# Mutating a minibinder against a Bacillota phosphoesterase

The target was a phosphoesterase from a Bacillota bacterium.

Target sequence: MKVIMVSDSHGSFGVLQKIVAKETPFDLLIHLGDGIEEILRLKLMKDFNLDAVAGNNDPRDYFPDHLIMKFGAYRCFMTHGQLYEVDDGLDQLVAAAKREKAAIAFYGHTHEYSDQLYKGVRVINPGTICSYLNKCPSYLTIAIENRELLIKRVDLKEL

Starting minibinder: MDERIKNAKEATESQKRRVVEFLLKKYKADFELIAAKRVGKLTLIGARADAESGDRYIVLILKGDEIRANFKVDDF

In silico complex, binder last:
């Protein structure tokens, strides 16, 4: 199973097109918020599975504030992060992930890639795909085989 | 029927009628509904009209029968 995870597209429709073209075939794309309209536009043009969470700049009630999914053996918590004050630290995000019994938490909002173990939870941010917001834009590929995960950061300068 | 027409069947007849009436009222043109996809509780509809200056494309986002957003795009 192959999953693509992007966040904070902020109007970067052309970048989303390039990511989907490069990574096809894949089973699911997850958008962690802030740019839901451009990924919905792309969903209308291309045949792929899409899940998303709402960010602080997205219309309310299009998508939930968080998703819980099982990737292989791992229960994962996915959110944009603004509701857990991720600008000020990871304590609230990790507390929410632990309440949902998630081993891994994915978040966005800060526009910065991160992958760290924090208070017993693996906490991962794919970064932003918008080069205007970060000079090192990126996204994630997640390969699930034999109940194991391989999470890879893809540098968009390599597109 | 091609794959785009097959995917347009993901919208209900009520949703299609609502969108056509909305587009005629707002944009003063007869739009053809060329695509539809469901994502969660949303229905996405793509519409196209021919014009002398080139094709006009509108994306619509619906929740149930309610049109929540519509915006012009350059192409599909």
């Amino acid at each position: 199973m192959k999953v693509i995870m992007v966040s904070d597209s902020h109007g970067s429709f052309g970048v989303l097109q390039k990511i989907v073209a490069k990574e096809t075939p894949f089973d699911l794309l997850i958008h962690l918020g802030d740019g839901i309209e451009e990924i919905l536009r792309l969903k209308l043009m291309k045949d792929f599975n899409l899940d998303a969470v709402a960010g602080n700049n997205d219309p309310r009630d299009y998508f939930p504030d968080h998703l819980i999914m099982k990737f292989g053996a791992y229960r994962c918590f996915m959110t944009h992060g603004q509701l857990y004050e991720v600008d000020d630290g990871l304590d609230q995000l990790v507390a929410a992930a632990k309440r949902e019994k998630a081993a891994i938490a994915f978040y966005g909002h800060t526009h910065e890639y991160s992958d760290q173990l924090y208070k017993g939870v693996r906490v991962i941010n794919p970064g932003t795909i918008c080069s205007y917001l970060n000079k090192c834009p990126s996204y994630l590929t997640i390969a699930i085989e034999n109940r194991e995960l391989l999470i890879k950061r893809v540098d968009l300068k390599e597109l | 029927m091609d794959e785009r027409i097959k995917n347009a069947k993901e919208a209900t007849e009520s949703q299609k009628r609502r969108v056509v009436e909305f587009l005629l009222k707002k944009y003063k043109a007869d739009f053809e509904l060329i695509a539809a996809k469901r994502v969660g509780k949303l229905t996405l509809i793509g519409a196209r009209a021919d014009a002398e200056s080139g094709d006009r494309y509108i994306v619509l986002i619906l929740k149930g029968d309610e049109i929540r957003a519509n915006f012009k795009v350059d192409d599909f």

All complexes were modeled, and the binding outcomes drawn from them were predictions rather than measurements.

## 1. I61V

I61V, in binder strand 3, ranked about the same as the starting design, which remained the template. Valine kept isoleucine's contact with target Y62, although binder A35 lost its contact with target L44. A slightly smaller hydrophobic side chain appeared acceptable here.

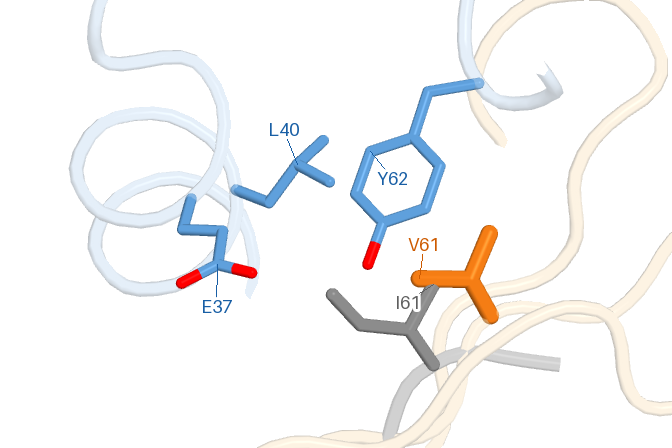
Binder I61V with target E37, L40 and Y62, showing the old side chain in gray, the new one in orange and target residues in blue. Each close-up shows one of several predicted models, with close polar atoms joined by dashes; the description keeps to bonds found in a majority of the models.

## 2. L44Q

L44Q, in binder strand 2, was computed to be strongly unfavorable. The leucine had rested against target L40 and K43, whereas the glutamine variant could not be placed reliably on the target. A polar amide probably suited the surface formed by a leucine and the hydrocarbon stem of a lysine poorly.

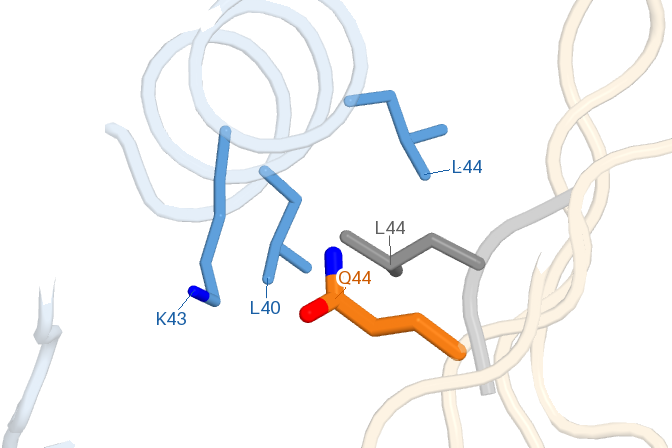
Binder L44Q with target L40, K43 and L44.

## 3. F76H

F76H, at the binder's C-terminus, ranked far worse than the template. Phenylalanine had covered target L44 and M45, and with histidine no dependable complex emerged. Histidine retains a ring but is much more polar, a likely mismatch for these greasy helix residues.

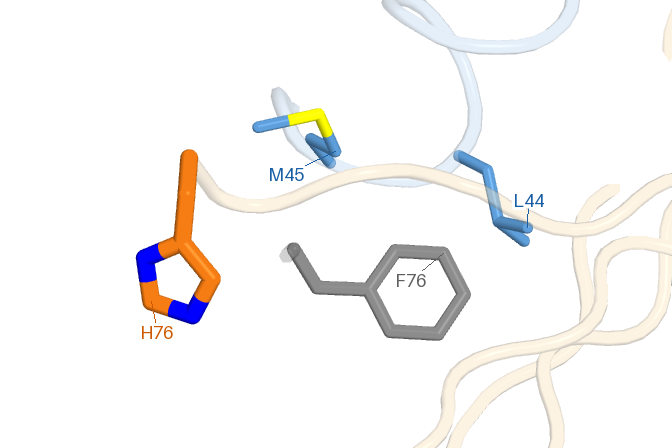
Binder F76H, laid onto the earlier design's pose, with target L44 and M45.

## 4. V39E

V39E, in binder strand 1, was expected to give a weaker binder. Valine had nestled among target L40, K43, L50 and F63. Glutamate still touched L40 and L50 and formed a salt bridge with K43, but lost F63.

Nearby, binder K37 gained a salt bridge with target D47, but also approached the like-charged target K43 and left target L44. Binder L42 and L44 lost contact with target F63 and K43, respectively. The new ion pairs apparently did not repay the disturbed packing.

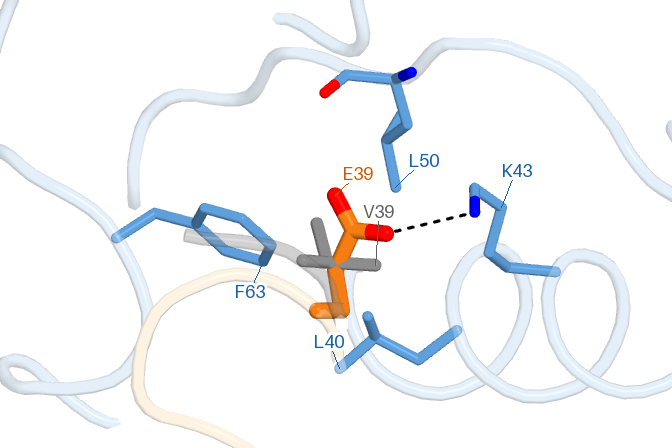
Binder V39E with target L40, K43, L50 and F63.

## 5. V39D

V39D, at the same strand 1 position, was expected to hurt binding severely. Valine's fit against target L40, K43, L50 and F63 gave way to a complex too uncertain to interpret. Both acids probably suffered from bringing charge into a largely nonpolar site, and the shorter aspartate may have been less able to reach K43 in compensation.

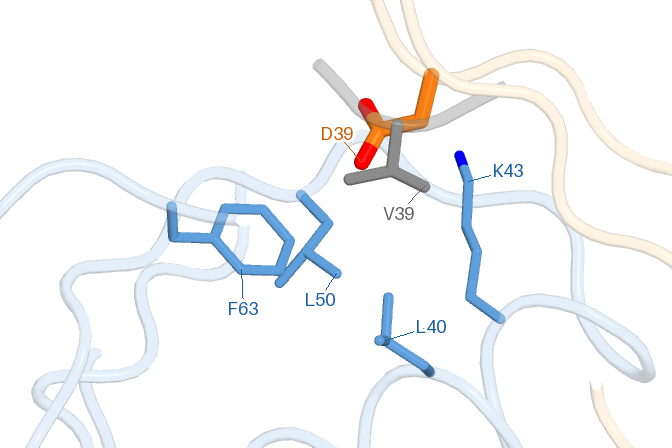
Binder V39D with target L40, K43, L50 and F63.

## 6. E52S

E52S, in a binder loop, was computed to be neutral and was not kept. Neither glutamate nor serine made a lasting contact with the target, which plausibly explained why removing the charge mattered so little.

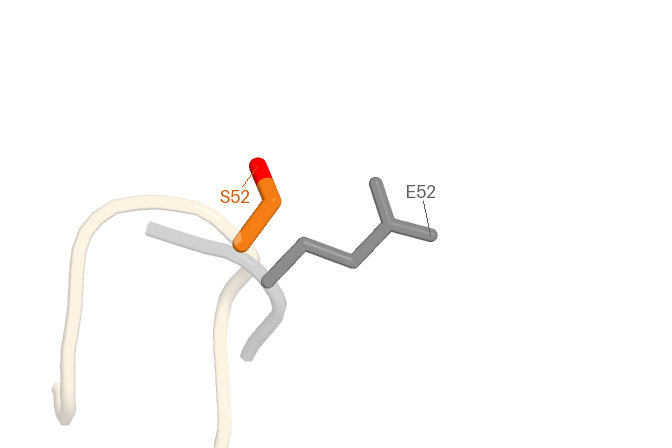
Binder E52S, with no target residue near enough to be drawn.

## 7. A36M

A36M, in binder strand 1, left the ranking essentially unchanged, so alanine stayed. Both residues only grazed target L44, and methionine's extra length found no further surface to engage.

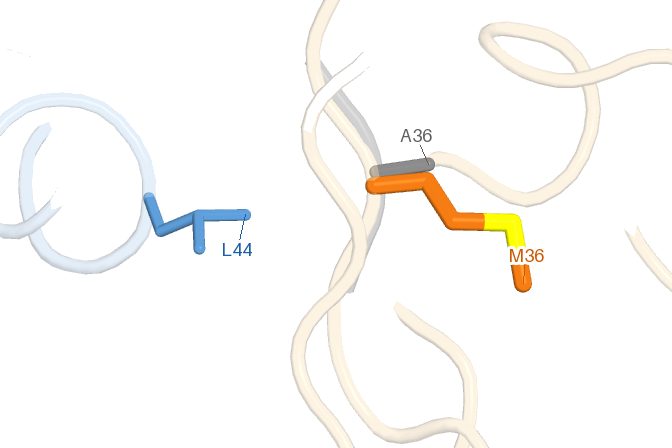
Binder A36M with target L44.

## 8. F76L

F76L, at the end of the binder's terminal loop, was expected to give a stronger binder and became the template. Leucine lay against target L44 and M45 as phenylalanine had, while binder D75 lost its salt bridge with target R41. These contacts did not explain the gain. Together with round 3, however, the result suggested that nonpolar character mattered more here than a ring.

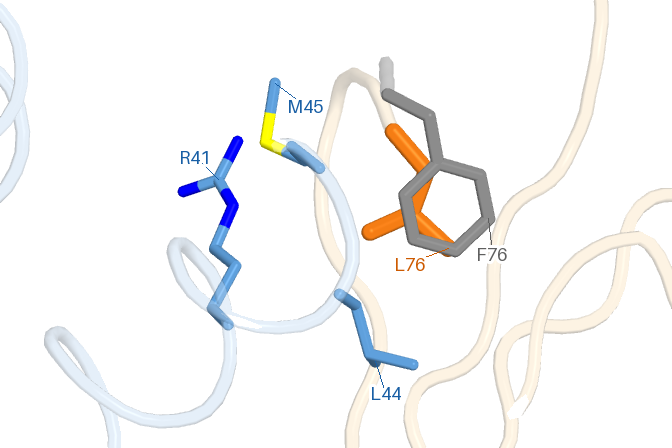
Binder F76L with target R41, L44 and M45.

## 9. K63F

K63F, in binder strand 3, ranked level with the new template and was not adopted. Lysine's salt bridge with target D61 was replaced by a ring resting on D61 and Y62. The added packing may have roughly offset the lost charge pair.

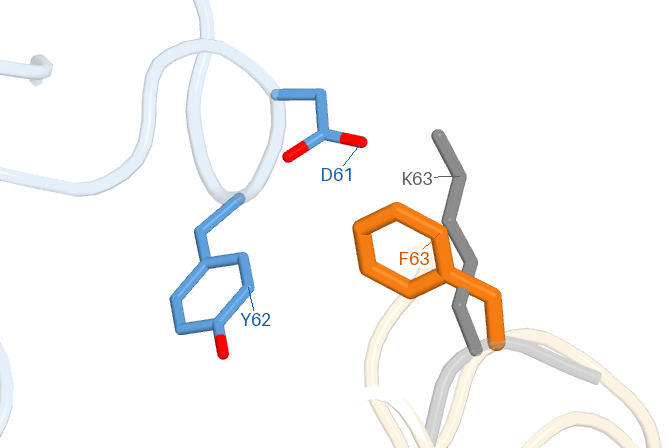
Binder K63F with target D61 and Y62.

## 10. R68Y

R68Y, in binder strand 4, was computed to be unfavorable. Arginine had paired with target D61 while leaning on target Y62. Tyrosine kept only the Y62 contact, and binder K63 lost its own salt bridge with D61 too. Unlike in round 9, this acid was left without either positive partner, a likely source of the penalty.

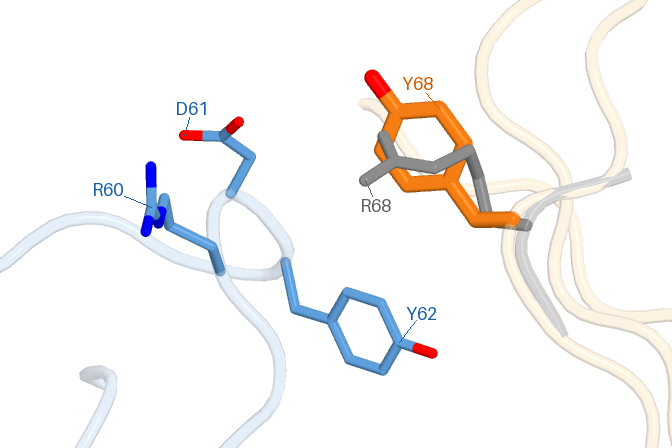
Binder R68Y with target R60, D61 and Y62.

## 11. I45V

I45V, in binder strand 2, was expected neither to help nor to hurt, and the template stood. Isoleucine and valine each merely brushed target L44, so the deleted methyl group seemed to contribute little to the interface.

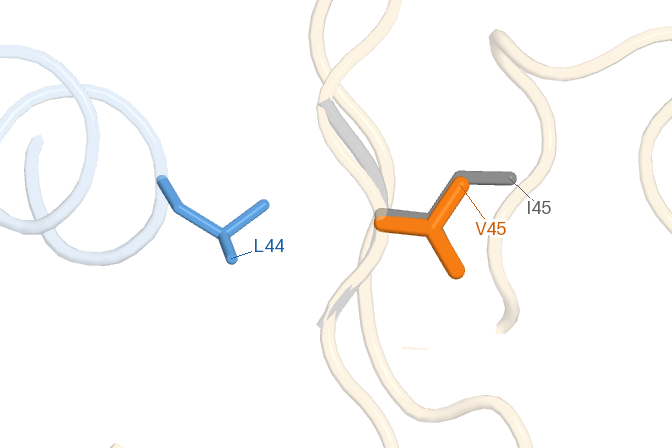
Binder I45V with target L44.

## 12. F71V

With F71V, in binder strand 4, the design ranked worse. The phenyl ring had lain against target E37, but valine held no consistent contact with the target. It was probably too short to reach the glutamate, whose methylene groups offer a packing surface despite the charged tip.

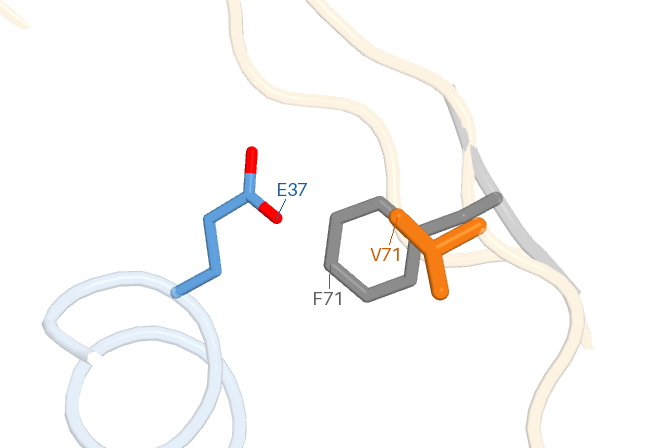
Binder F71V with target E37.

## 13. D74E

D74E, in the binder's terminal loop, made no appreciable difference to the ranking and was set aside. In the template, aspartate formed a salt bridge with target R41, which the longer glutamate hardly contacted. That ion pair therefore appeared dispensable, as is common for those exposed to water.

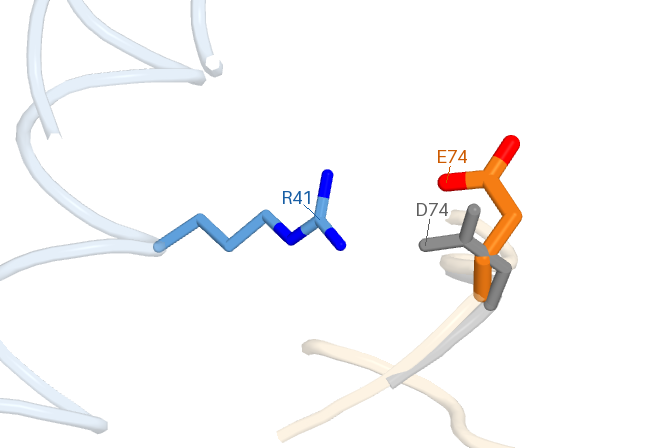
Binder D74E with target R41.

## 14. I61E

I61E, in binder strand 3, was expected to give a much weaker binder. In the template, isoleucine sat against target L40 and Y62, while the glutamate variant had no trustworthy bound arrangement. Since valine had been tolerated, the likely problem was burying a charge against these residues, perhaps worsened by the nearby target E37.

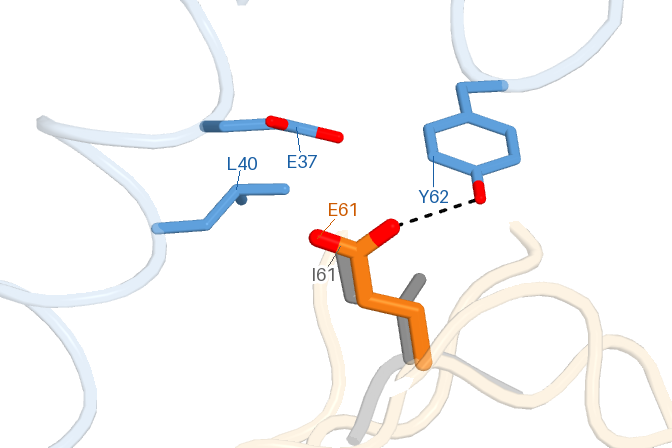
Binder I61E with target E37, L40 and Y62.

## 15. V59F

V59F, in binder strand 3, was computed to be favorable and joined F76L in the template. Valine had reached only target L44, whereas phenylalanine spanned L40, R41 and L44 along the target helix. Binder I61 also gained contact with target E37.

In exchange, binder V39, L42 and L76 lost their contacts with target L50, F63 and L44, respectively. Fuller coverage of the helix face seemed to outweigh those losses.

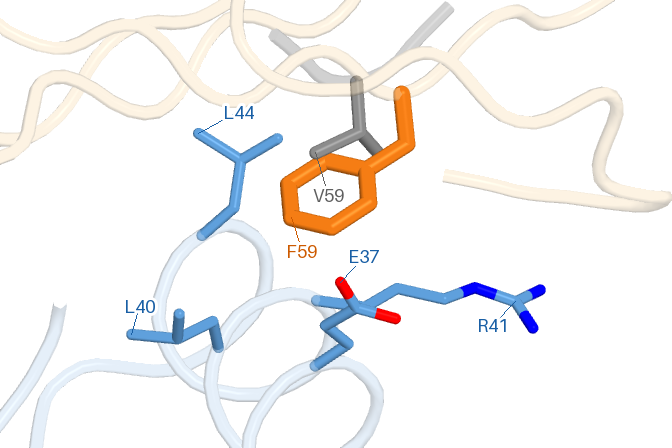
Binder V59F with target E37, L40, R41 and L44.

## 16. A69L

A69L, in binder strand 4, was expected to hurt binding. Alanine had only skimmed target E37 and Y62. Leucine settled against E37, but binder F71 lost its contact with that residue. The larger side chain may have displaced a more useful neighbor, consistent with the cost of losing the same contact in round 12.

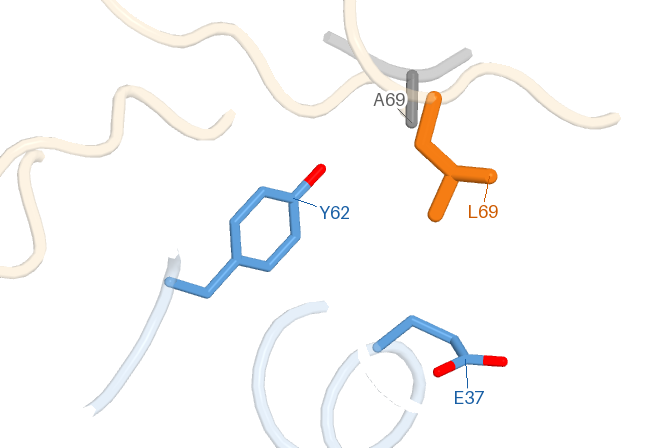
Binder A69L with target E37 and Y62.

## 17. I45V

I45V, now made on the template carrying V59F/F76L, again ranked about the same and was not retained. Either residue at this strand 2 position made only marginal contact with target L44, as in round 11.

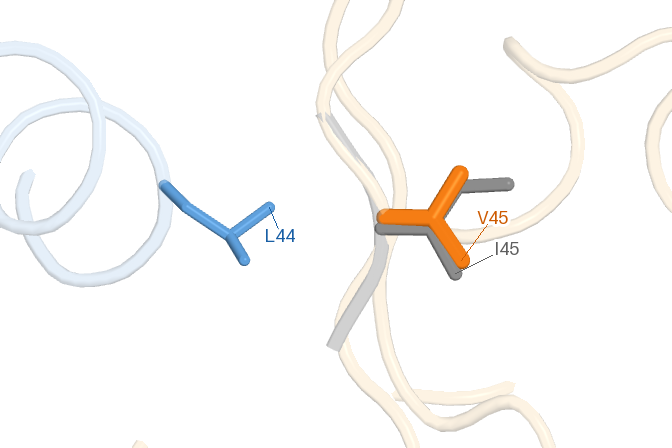
Binder I45V with target L44.

## The resulting design and what the target wants

The best design carried the mutations V59F/F76L. It ranked far better than the starting design, and its interface was modeled with confidence.

Final sequence: MDERIKNAKEATESQKRRVVEFLLKKYKADFELIAAKRVGKLTLIGARADAESGDRYIFLILKGDEIRANFKVDDL

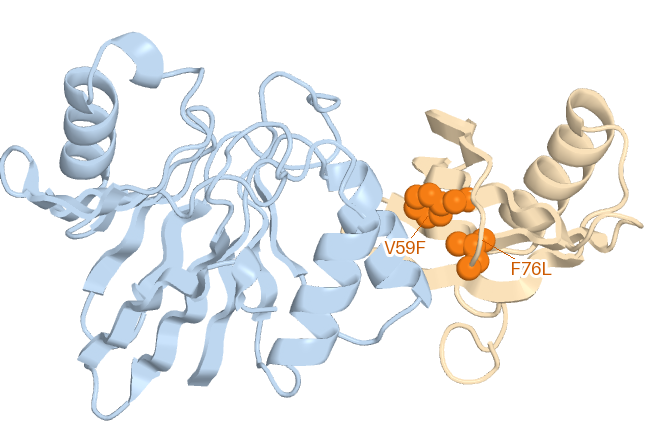
The whole final complex, with the target in pale blue, the binder in pale orange and the side chains changed by V59F/F76L as orange spheres.

The predictions favored nonpolar coverage of the target helix around L40, L44 and M45, extending to the loop at Y62 and F63. On the binder, this meant phenylalanine at 59 to span the helix, leucine at 76 beside target M45, valine at 39, leucine at 44, and isoleucine or valine at 61. Binder F71 supplied the reach to target E37, and a small alanine at 69 appeared to leave it room.

Around that core, the predictions favored arginine at binder position 68, paired with target D61, while position 63 accepted lysine or phenylalanine. Binder K37 hydrogen-bonded to the backbone of target K43 and K46, although no mutation tested its importance. The changes tried at binder positions 36, 45, 52 and 74 made little difference.

The predictions disfavored acids at binder positions 39 and 61, glutamine at 44 and histidine at 76, each of which put a polar group where a hydrophobic one had met the target. They also argued against shortening binder F71, crowding it from position 69, or leaving target D61 without a positive partner.